The target is the histone H1-like protein Hc1 from Bacteroidales, or possibly one domain of it. Its binding site is a largely helical surface where acidic and basic side chains are interspersed with small hydrophobic patches.

Target sequence: MDRRFIAKKEFNLNRFIIYKKKNMNELIAKIKELNEAFMSDAALQIEKGNKAAGTRARKASLELEKLMKEFRKASLEASK

Starting antibody Fv: VH: EVQLQESGPSLVKPSQTLSLTCSVTGDSVERGKRSWIRKFPGNKLEYMGYISSFGSTLYHPSLKSRISITRDTSKNQYYLQLNSVTTEDTATYYCASTRSYVWGAGTTVTVSS VL: DIVLTQSPATLSVTPGDSVSLSCRASQSIIIFLHWYQQKSHESPRLLIKYASTRMSGIPSRFSGSGSGTDFTLSINSVETEDFGMYFCQQDLTSPPTFGGGTKLEIK

Predicted starting complex, target first:
């Protein structure tokens, strides 16, 4: 068994694990920021009837839907 | 462009109430979280609390019994009220917007007899 | 409360030197760690959000790294305008908290 082949395989596996963790961290940061914007704009529509805020809230909700799908994929991959 | 500006007294006596105003321009005071942060002598920062878009508040536990953060949408302002101050409340007070990461210029308040 | 410990408390350097500032959290904050710069008589300026995302307009000599509990702000080739205070701040859990700061000063 070539020890250099084993060490290279461990290195590549570690880089893949680091990539998966970085991807999920970035997703949750985007989700948190976008959710705060969504909640803020939704509140303005509910409390004041602000139509522009309602438009922004609906756009944010669509993007959150995409990010939640991406998170579910990344979460499943990390569990393998 | 979002701008925040603090105003209020620079000197407050012990046991009195410290009252500060943050004037917001370029954004509605109701958008995002509107925060108060202070910097003590010695450059230590403390997050005091915020008022949310929904009007709910979060306060630092050590201040909860004597702090109040409120807003006036007609003036586009929000306020800090800190009761029963001591010399340990001497600091530079900043208002800040979490969503835009913008801080006011700060106002220095000295608590002294 | 999550305690953020910054080290060193003071860095004395000559312009052109490269430096690293440390921020360690008392428990994992994932990547919810932000770096601020505050120069004398100015308000704090956000440099880096979410451990490594440089804000628009911040020079590329500033970079952030880390996750979990150990974070680093790096400044490649310090310039004279970089001297001042640097604070880390977390907002994963309430209340948000700040580190004690690192003073970057001219040698």
């Amino acid at each position: 068994m070539d020890r250099r082949f084993i060490a290279k395989k461990e290195f590549n596996l570690n880089r893949f694990i680091i990539y998966k963790k970085k991807n999920m961290n970035e997703l949750i940061a985007k989700i948190k920021e976008l959710n705060e914007a969504f909640m803020s704009d939704a509140a303005l529509q509910i409390e004041k009837g602000n139509k522009a805020a309602g438009t922004r809230a609906r756009k944010a909700s669509l993007e959150l839907e995409k990010l939640m799908k991406e998170f579910r994929k990344a979460s499943l991959e990390a569990s393998k | 462009e979002v701008q925040l500006q603090e105003s209020g007294p620079s000197l407050v006596k012990p046991s009195q109430t410290l009252s500060l105003t943050c004037s917001v321009t370029g954004d509605s005071v109701e958008r995002g979280k509107r925060s108060w942060i202070r910097k003590f002598p010695g450059n230590k920062l403390e997050y005091m609390g915020y008022i949310s878009s929904f009007g709910s508040t979060l306060y630092h536990p050590s201040l909860k019994s004597r702090i109040s953060i409120t807003r006036d949408t007609s003036k586009n302002q929000y306020y800090l009220q800190l009761n029963s101050v001591t010399t340990e409340d001497t600091a530079t007070y900043y208002c800040a917007s979490t969503r835009s990461y913008v801080w006011g210029a700060g106002t220095t308040v000295t608590v002294s007899s | 409360d999550i305690v953020l410990t910054q080290s060193p408390a003071t860095l004395s350097v000559t312009p052109g030197d490269s430096v690293s500032l440390s921020c360690r959290a008392s428990q994992s904050i994932i990547i919810f760690l932000h770096w601020y710069q505050q120069k004398s008589h100015e308000s704090p300026r956000l440099l880096i959000k979410y451990a490594s995302t440089r804000m628009s307009g911040i020079p590329s000599r500033f970079s952030g790294s880390g996750s979990g509990t150990d974070f680093t702000l790096s400044i490649n080739s310090v310039e004279t305008e970089d001297f001042g205070m640097y604070f880390c701040q977390q907002d994963l859990t309430s209340p948000p908290t700040f580190g004690g700061g690192t003073k970057l000063e001219i040698k």

All structures and binding effects described here were computed, and none was measured at the bench. Numbering runs sequentially along each chain, without an antibody numbering scheme.

At the start, the light-chain loops covered target Asn25, Ile28 and Ala29, while light-chain Asp91 and Lys49 formed salt bridges with target Lys32 and Glu33. The heavy chain lay farther along, around target Ser40, Asp41 and Leu44. Each variant was built on, and compared with, the incumbent, the best design up to that point.

Heavy-chain Glu30Asp + light-chain Ile31Val + light-chain Tyr50Phe left the modelled interaction about the same. The shorter Asp30 kept target Leu44 but lost Lys48, Val31 still touched target Asn25, and Phe50 added target Glu33 to its contact with Ala29. Small gains and losses may have cancelled, and the starting design stayed.

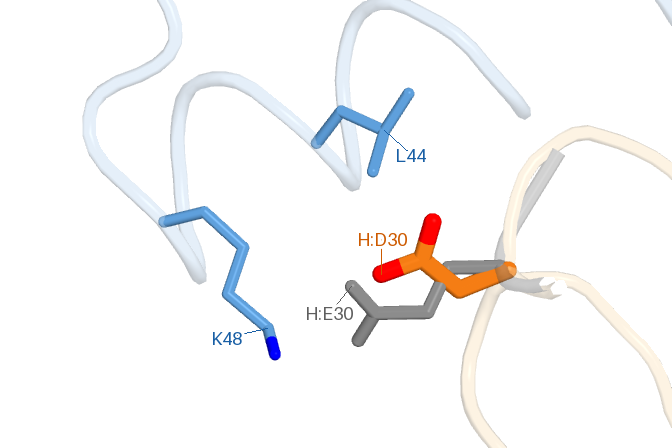
Heavy-chain Glu30Asp beside target Leu44 and Lys48, with the old side chain gray, the new one orange and target residues blue. Only one of the repeated predictions is pictured each time, with dashes for its possible hydrogen bonds; the text counts only contacts that most of the models share.

Heavy-chain Lys33Ala + heavy-chain Phe54Leu + light-chain Asp91Ser was computed to be unfavorable. Phe54 had rested on target Met39 and Ala43, while Lys33 only grazed target Glu36. The variant could not be placed reliably, so removing Asp91's charge partnership with target Lys32 is only a plausible cause.

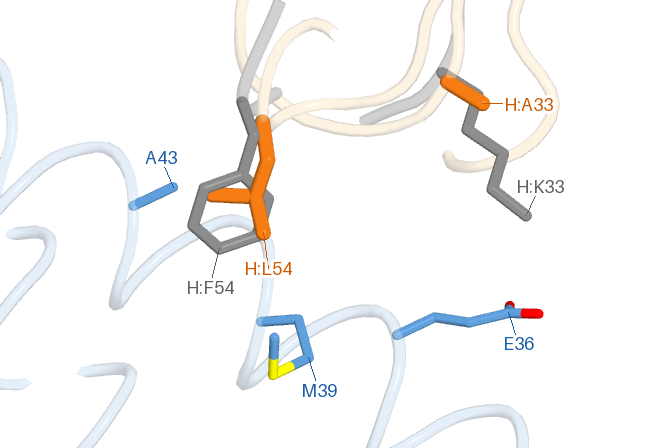
Heavy-chain Phe54Leu and Lys33Ala, with target Glu36, Met39 and Ala43.

With heavy-chain Phe54Leu + heavy-chain Tyr101Ala + light-chain Phe32Leu + light-chain Lys49Asn, the modelled interaction got weaker. No dependable binding geometry emerged. The swaps removed the Phe32 ring from target Ile28, Ala29 and Lys32, and the charge facing target Glu33, among other losses that could not be separated.

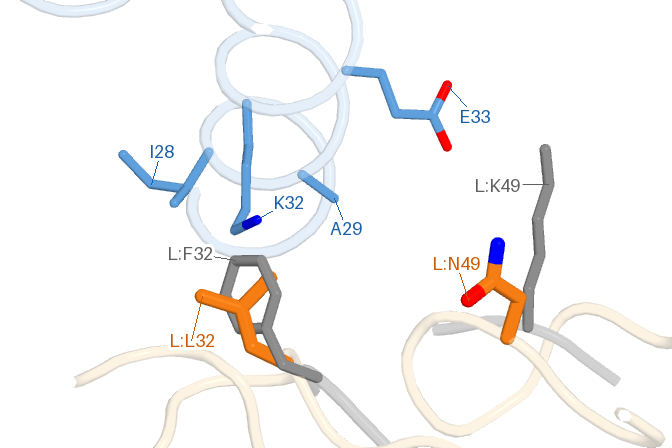
Light-chain Phe32Leu and Lys49Asn, with target Ile28, Ala29, Lys32 and Glu33.

Heavy-chain Gly32Glu + light-chain Phe32Val + light-chain Asp91Pro also weakened the predicted interaction, leaving its geometry uncertain. Gly32 had made a backbone hydrogen bond to target Ser40, a close approach that may leave little room for glutamate. Both light-chain swaps took away partners of target Lys32.

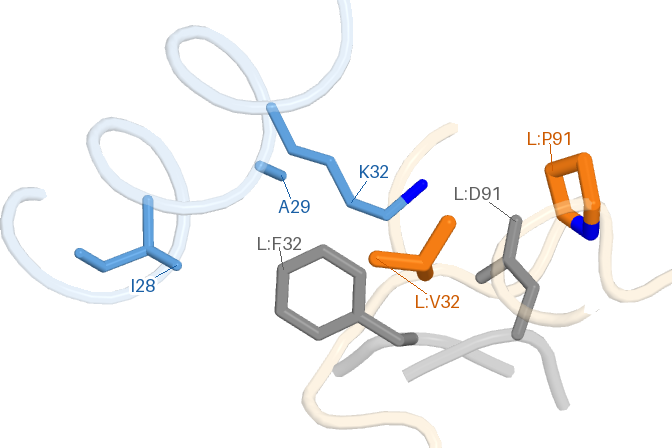
Light-chain Phe32Val and Asp91Pro, with target Ile28, Ala29 and Lys32.

Light-chain Ile30Val + Phe32Tyr was computed to be unfavorable. Both original residues had leaned on target Ile28, and the variant found no convincing fit. A shorter side chain and an added hydroxyl are modest changes, which suggests that this hydrophobic patch is particular about shape or polarity.

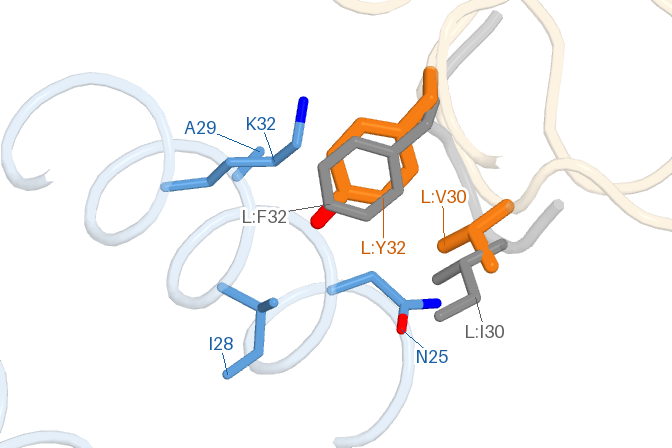
Light-chain Phe32Tyr and Ile30Val, with target Asn25, Ile28, Ala29 and Lys32.

Heavy-chain Ser52Asn + light-chain Thr53Ser made no appreciable difference to the prediction. Neither position held a steady contact with the target before or after, and the swaps were not kept.

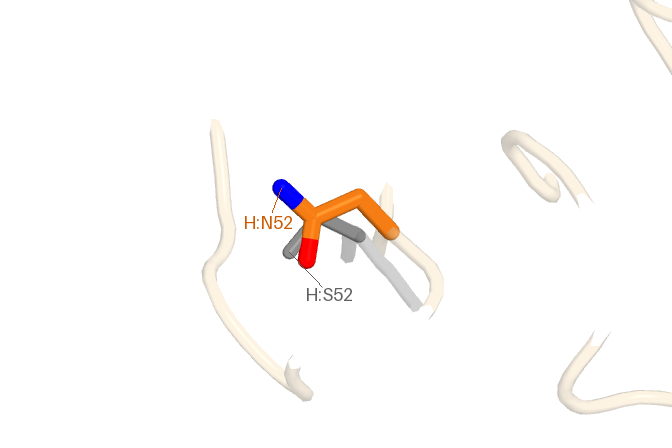
Heavy-chain Ser52Asn, with no target residue near enough to draw.

The modelled interaction got weaker with heavy-chain Ser56Asn + light-chain Ile31Leu + light-chain Asp91Asn. Ser56 had had no lasting target contact, and Ile31 had touched target Asn25. No trustworthy arrangement was found, but asparagine keeps aspartate's shape without its charge, so suspicion again fell on the salt bridge to target Lys32.

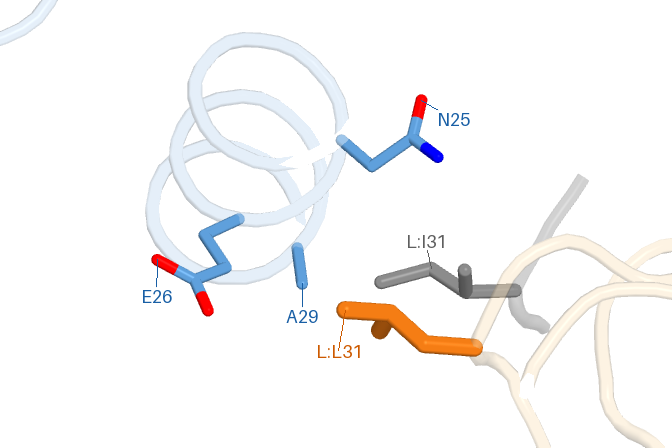
Light-chain Ile31Leu, with target Asn25, Glu26 and Ala29.

Heavy-chain Glu30Asp + Arg99Leu was computed to be favorable and became the incumbent. Arg99 in CDR-H3 had held no steady contact, whereas leucine settled against target Glu36 and Ala37, a small residue whose methyl group suits a nonpolar neighbor. Heavy-chain Thr98 and Tyr101 gained hydrogen bonds to target Glu36 and Glu33, and Asp30 formed a salt bridge with target Lys48. Since Asp30 had appeared earlier without a net gain, leucine was the likelier contributor.

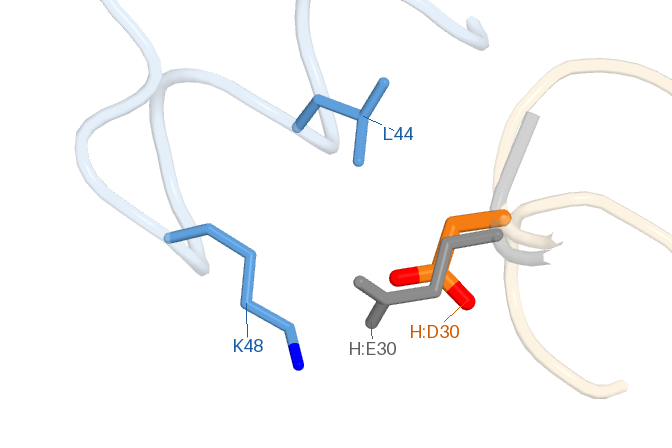
Heavy-chain Glu30Asp, with target Leu44 and Lys48.

Heavy-chain Asp30Glu + heavy-chain Ser53Thr + heavy-chain Thr98Lys + light-chain Ile31Val made the modelled interaction stronger, and all four were carried forward. Thr53 hydrogen-bonded to target Ser40 and, with its extra methyl group, also reached Leu44. Lys98 turned a hydrogen bond with target Glu36 into a salt bridge, despite lying near the like-charged target Lys32. Glu30 kept the bridge to target Lys48, while Val31 held target Asn25 but gave up Ala29.

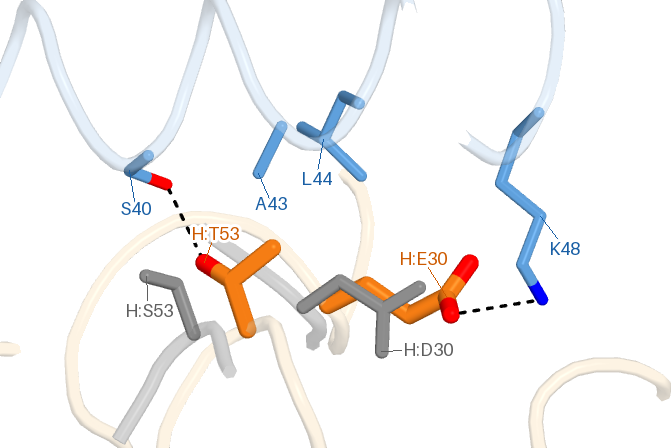
Heavy-chain Asp30Glu and Ser53Thr, with target Ser40, Ala43, Leu44 and Lys48.

Heavy-chain Phe54Leu + light-chain Phe32Thr came out unfavorable in the computation. Leu54 kept target Ala43 and added Glu47, but Thr32 retained only target Lys32, and light-chain Ile30 slipped off target Ile28 as well. Uncovering that hydrophobic side chain was the more likely cost.

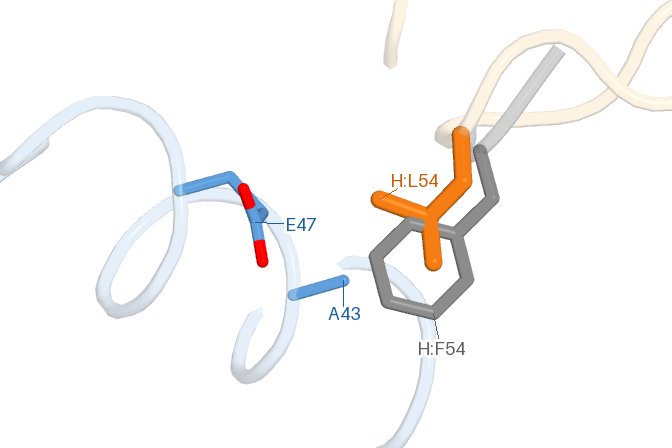
Heavy-chain Phe54Leu, with target Ala43 and Glu47.

Heavy-chain Glu30Asp + heavy-chain Thr53Ser + heavy-chain Leu99Arg + light-chain Leu33Val gave a weaker modelled interaction. Asp30 lost the bridge to target Lys48, Ser53 kept its hydrogen bond but no longer reached target Leu44, and Arg99 touched target Ala37 without Glu36. Light-chain position 33 stayed out of contact, so the heavy-chain losses probably mattered more.

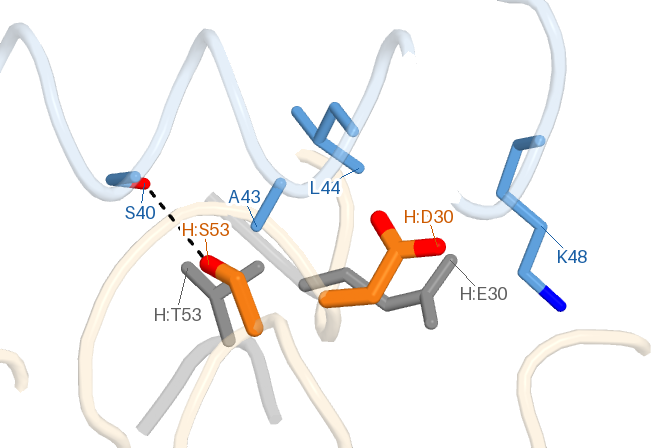
Heavy-chain Thr53Ser and Glu30Asp, with target Ser40, Ala43, Leu44 and Lys48.

Heavy-chain Thr53Ser + heavy-chain Lys98His + heavy-chain Leu99Arg + light-chain Ile30Val was computed to be strongly unfavorable. No reliable complex was obtained. Histidine, shorter and mostly neutral, would be a poor substitute in the salt bridge to target Glu36, and the other swaps altered packing on target Leu44, Ala37 and Ile28.

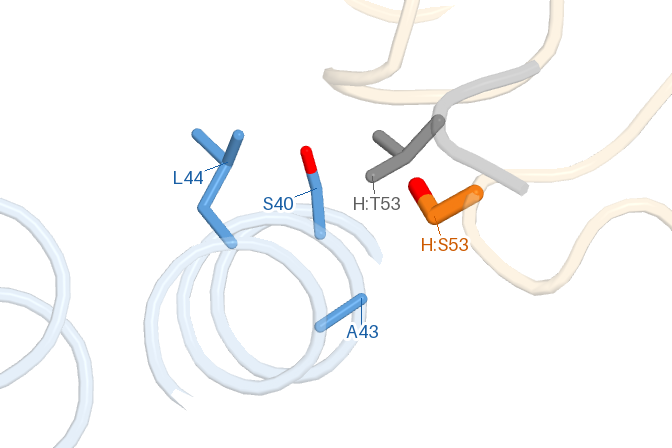
Heavy-chain Thr53Ser, with target Ser40, Ala43 and Leu44.

After heavy-chain Lys33Tyr + Leu99Phe, the modelled interaction got much weaker. Leu99 had fitted against target Glu36 and Ala37, with Lys33 just brushing Glu36. Two aromatic rings may have crowded this spot, though the variant's placement was too uncertain to tell.

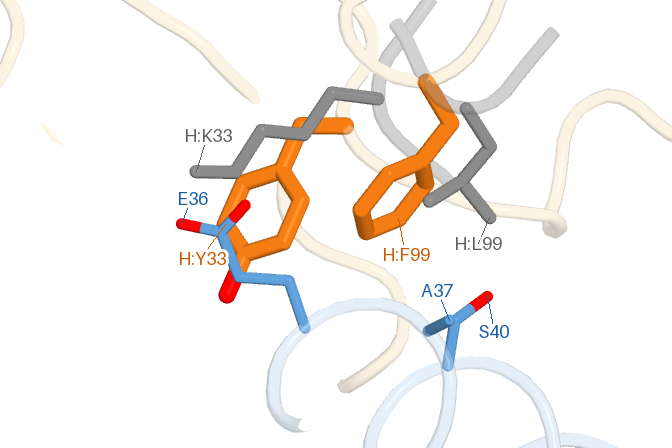
Heavy-chain Leu99Phe and Lys33Tyr, with target Glu36, Ala37 and Ser40.

Heavy-chain Phe54Met + light-chain Leu92Ser was computed to be favorable and took over as the incumbent. The flexible methionine lay against target Glu47, whereas the ring had touched Ala43. Position 92 had no steady contact in either form, and light-chain Ile30 lost target Ile28, so the contacts did not readily explain the gain.

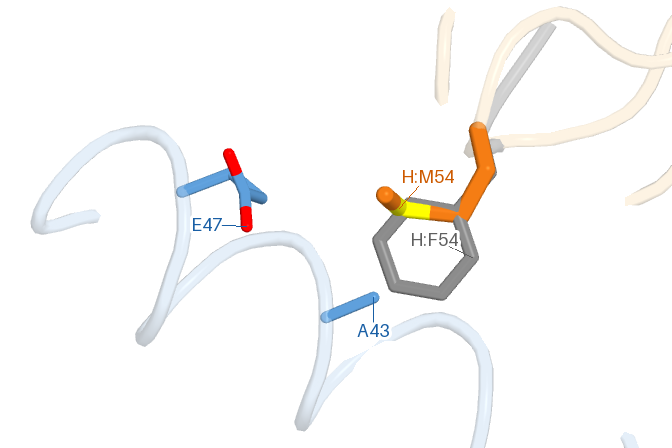
Heavy-chain Phe54Met, with target Ala43 and Glu47.

Heavy-chain Thr53Ser + Tyr101Arg weakened the modelled interaction. Ser53 still touched target Ser40 but lost both the hydrogen bond and the contact with Leu44. Arg101 hardly reached target Glu33, to which tyrosine had hydrogen-bonded. An opposite charge apparently offers little unless it is positioned to pair.

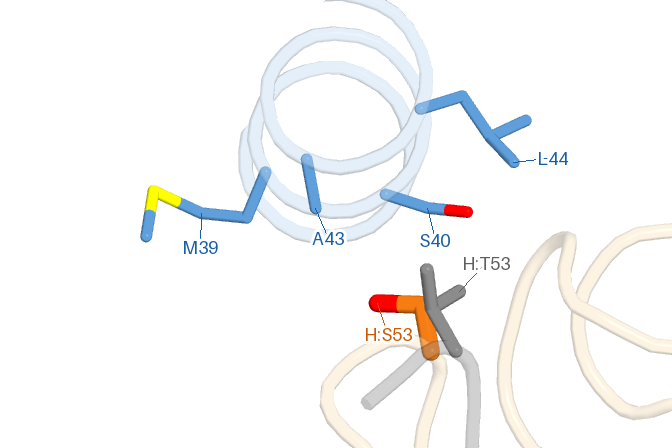
Heavy-chain Thr53Ser, with target Met39, Ser40, Ala43 and Leu44.

For heavy-chain Glu30Arg + Thr53Ile, the computed effect was sharply unfavorable. Arg30 found a salt bridge with target Glu47, but put a positive charge beside its former partner Lys48. Ile53 packed on target Ser40 and Ala43 with no hydroxyl for hydrogen bonding, and heavy-chain Arg31 lost its packing on target Leu44 and Arg56. The new bridge evidently did not compensate.

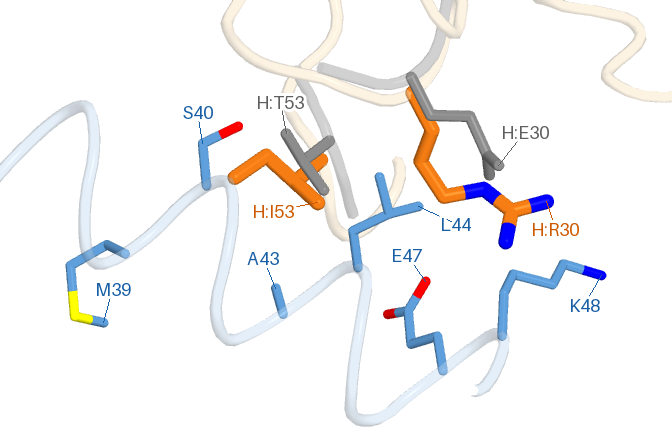
Heavy-chain Glu30Arg and Thr53Ile, with target Met39, Ser40, Ala43, Leu44, Glu47 and Lys48.

Heavy-chain Ser52Asp + heavy-chain Leu58Val + light-chain Ile30Leu strengthened the modelled interaction and became the incumbent. Ile30 had been only skimming target Asn25, whereas leucine, which branches farther from the backbone, packed against target Ile28. Neither heavy-chain position made steady contact, pointing to the restored hydrophobic packing as the likely benefit.

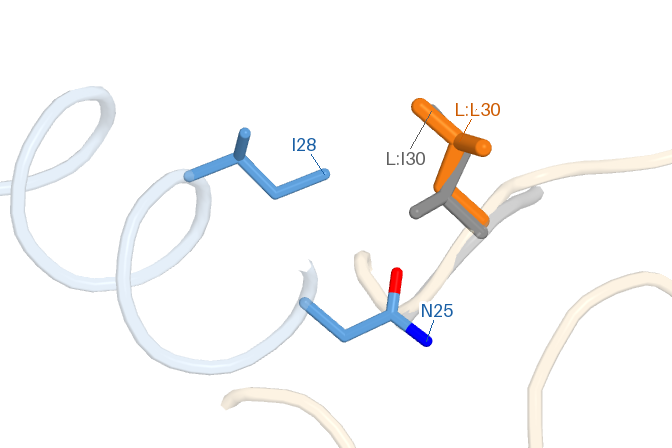
Light-chain Ile30Leu, with target Asn25 and Ile28.

Heavy-chain Ser100Asn + light-chain Leu30Ile left the prediction essentially unchanged, and the incumbent stayed. Position 100 remained out of contact, while Ile30 dropped target Ile28 and again skimmed Asn25. Losing that contact at no clear cost cast doubt on crediting leucine alone for the preceding gain.

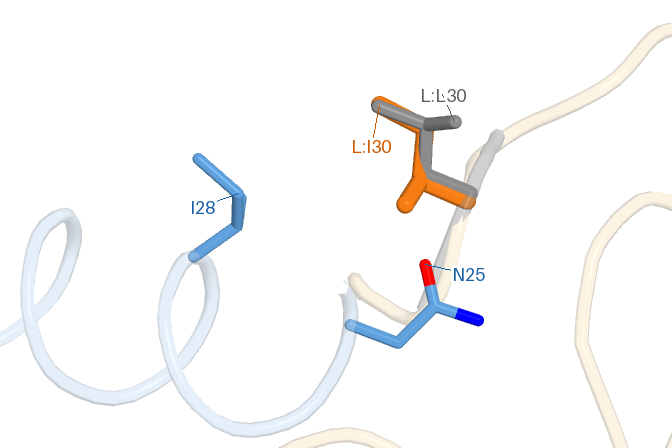
Light-chain Leu30Ile, with target Asn25 and Ile28.

The best design overall carried heavy-chain Ser52Asp + Ser53Thr + Phe54Met + Leu58Val + Thr98Lys + Arg99Leu and light-chain Ile30Leu + Ile31Val + Leu92Ser. Its predicted interaction was far stronger than the starting design's, with a confidently modelled interface.

Final sequence: VH: EVQLQESGPSLVKPSQTLSLTCSVTGDSVERGKRSWIRKFPGNKLEYMGYIDTMGSTVYHPSLKSRISITRDTSKNQYYLQLNSVTTEDTATYYCASKLSYVWGAGTTVTVSS VL: DIVLTQSPATLSVTPGDSVSLSCRASQSILVFLHWYQQKSHESPRLLIKYASTRMSGIPSRFSGSGSGTDFTLSINSVETEDFGMYFCQQDSTSPPTFGGGTKLEIK

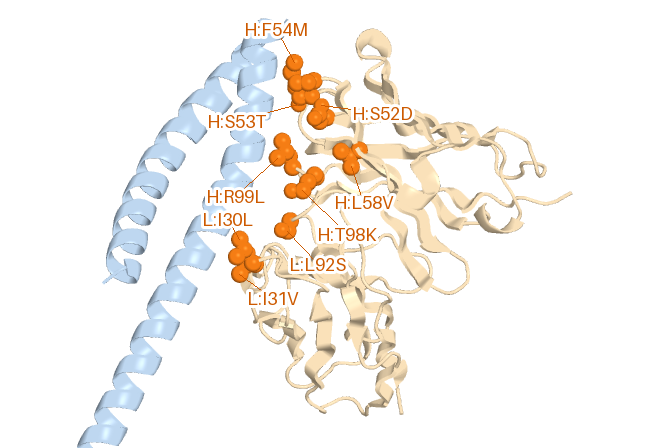
The whole final complex, with the target pale blue, the binder pale orange and side chains that differ from the start as orange spheres.

For this target, the predictions favor charges matched along the helical surface. On the heavy chain, that means an acid at 30 for target Lys48, Arg31 for target Asp41 and Lys98 for target Glu36. On the light chain, it means Asp91 for target Lys32 and Lys49 for target Glu33, which also takes a hydrogen bond from heavy-chain Tyr101.

Between those charges, the predictions favor closely fitted side chains. Heavy-chain Thr53 supplies both a hydroxyl for target Ser40 and a methyl for Leu44, Gly32 lets the backbone approach Ser40, and Leu99 covers target Ala37. Light-chain Phe32 covers target Ile28, with leucine or isoleucine nearby at 30.

Variants fared worse in the models when they replaced light-chain Phe32, neutralized light-chain Asp91, reversed the charge at heavy-chain 30, exchanged heavy-chain Thr53 for serine or isoleucine, or replaced heavy-chain Leu99 with arginine or phenylalanine. These are the changes to avoid, though each was only ever tested alongside other swaps.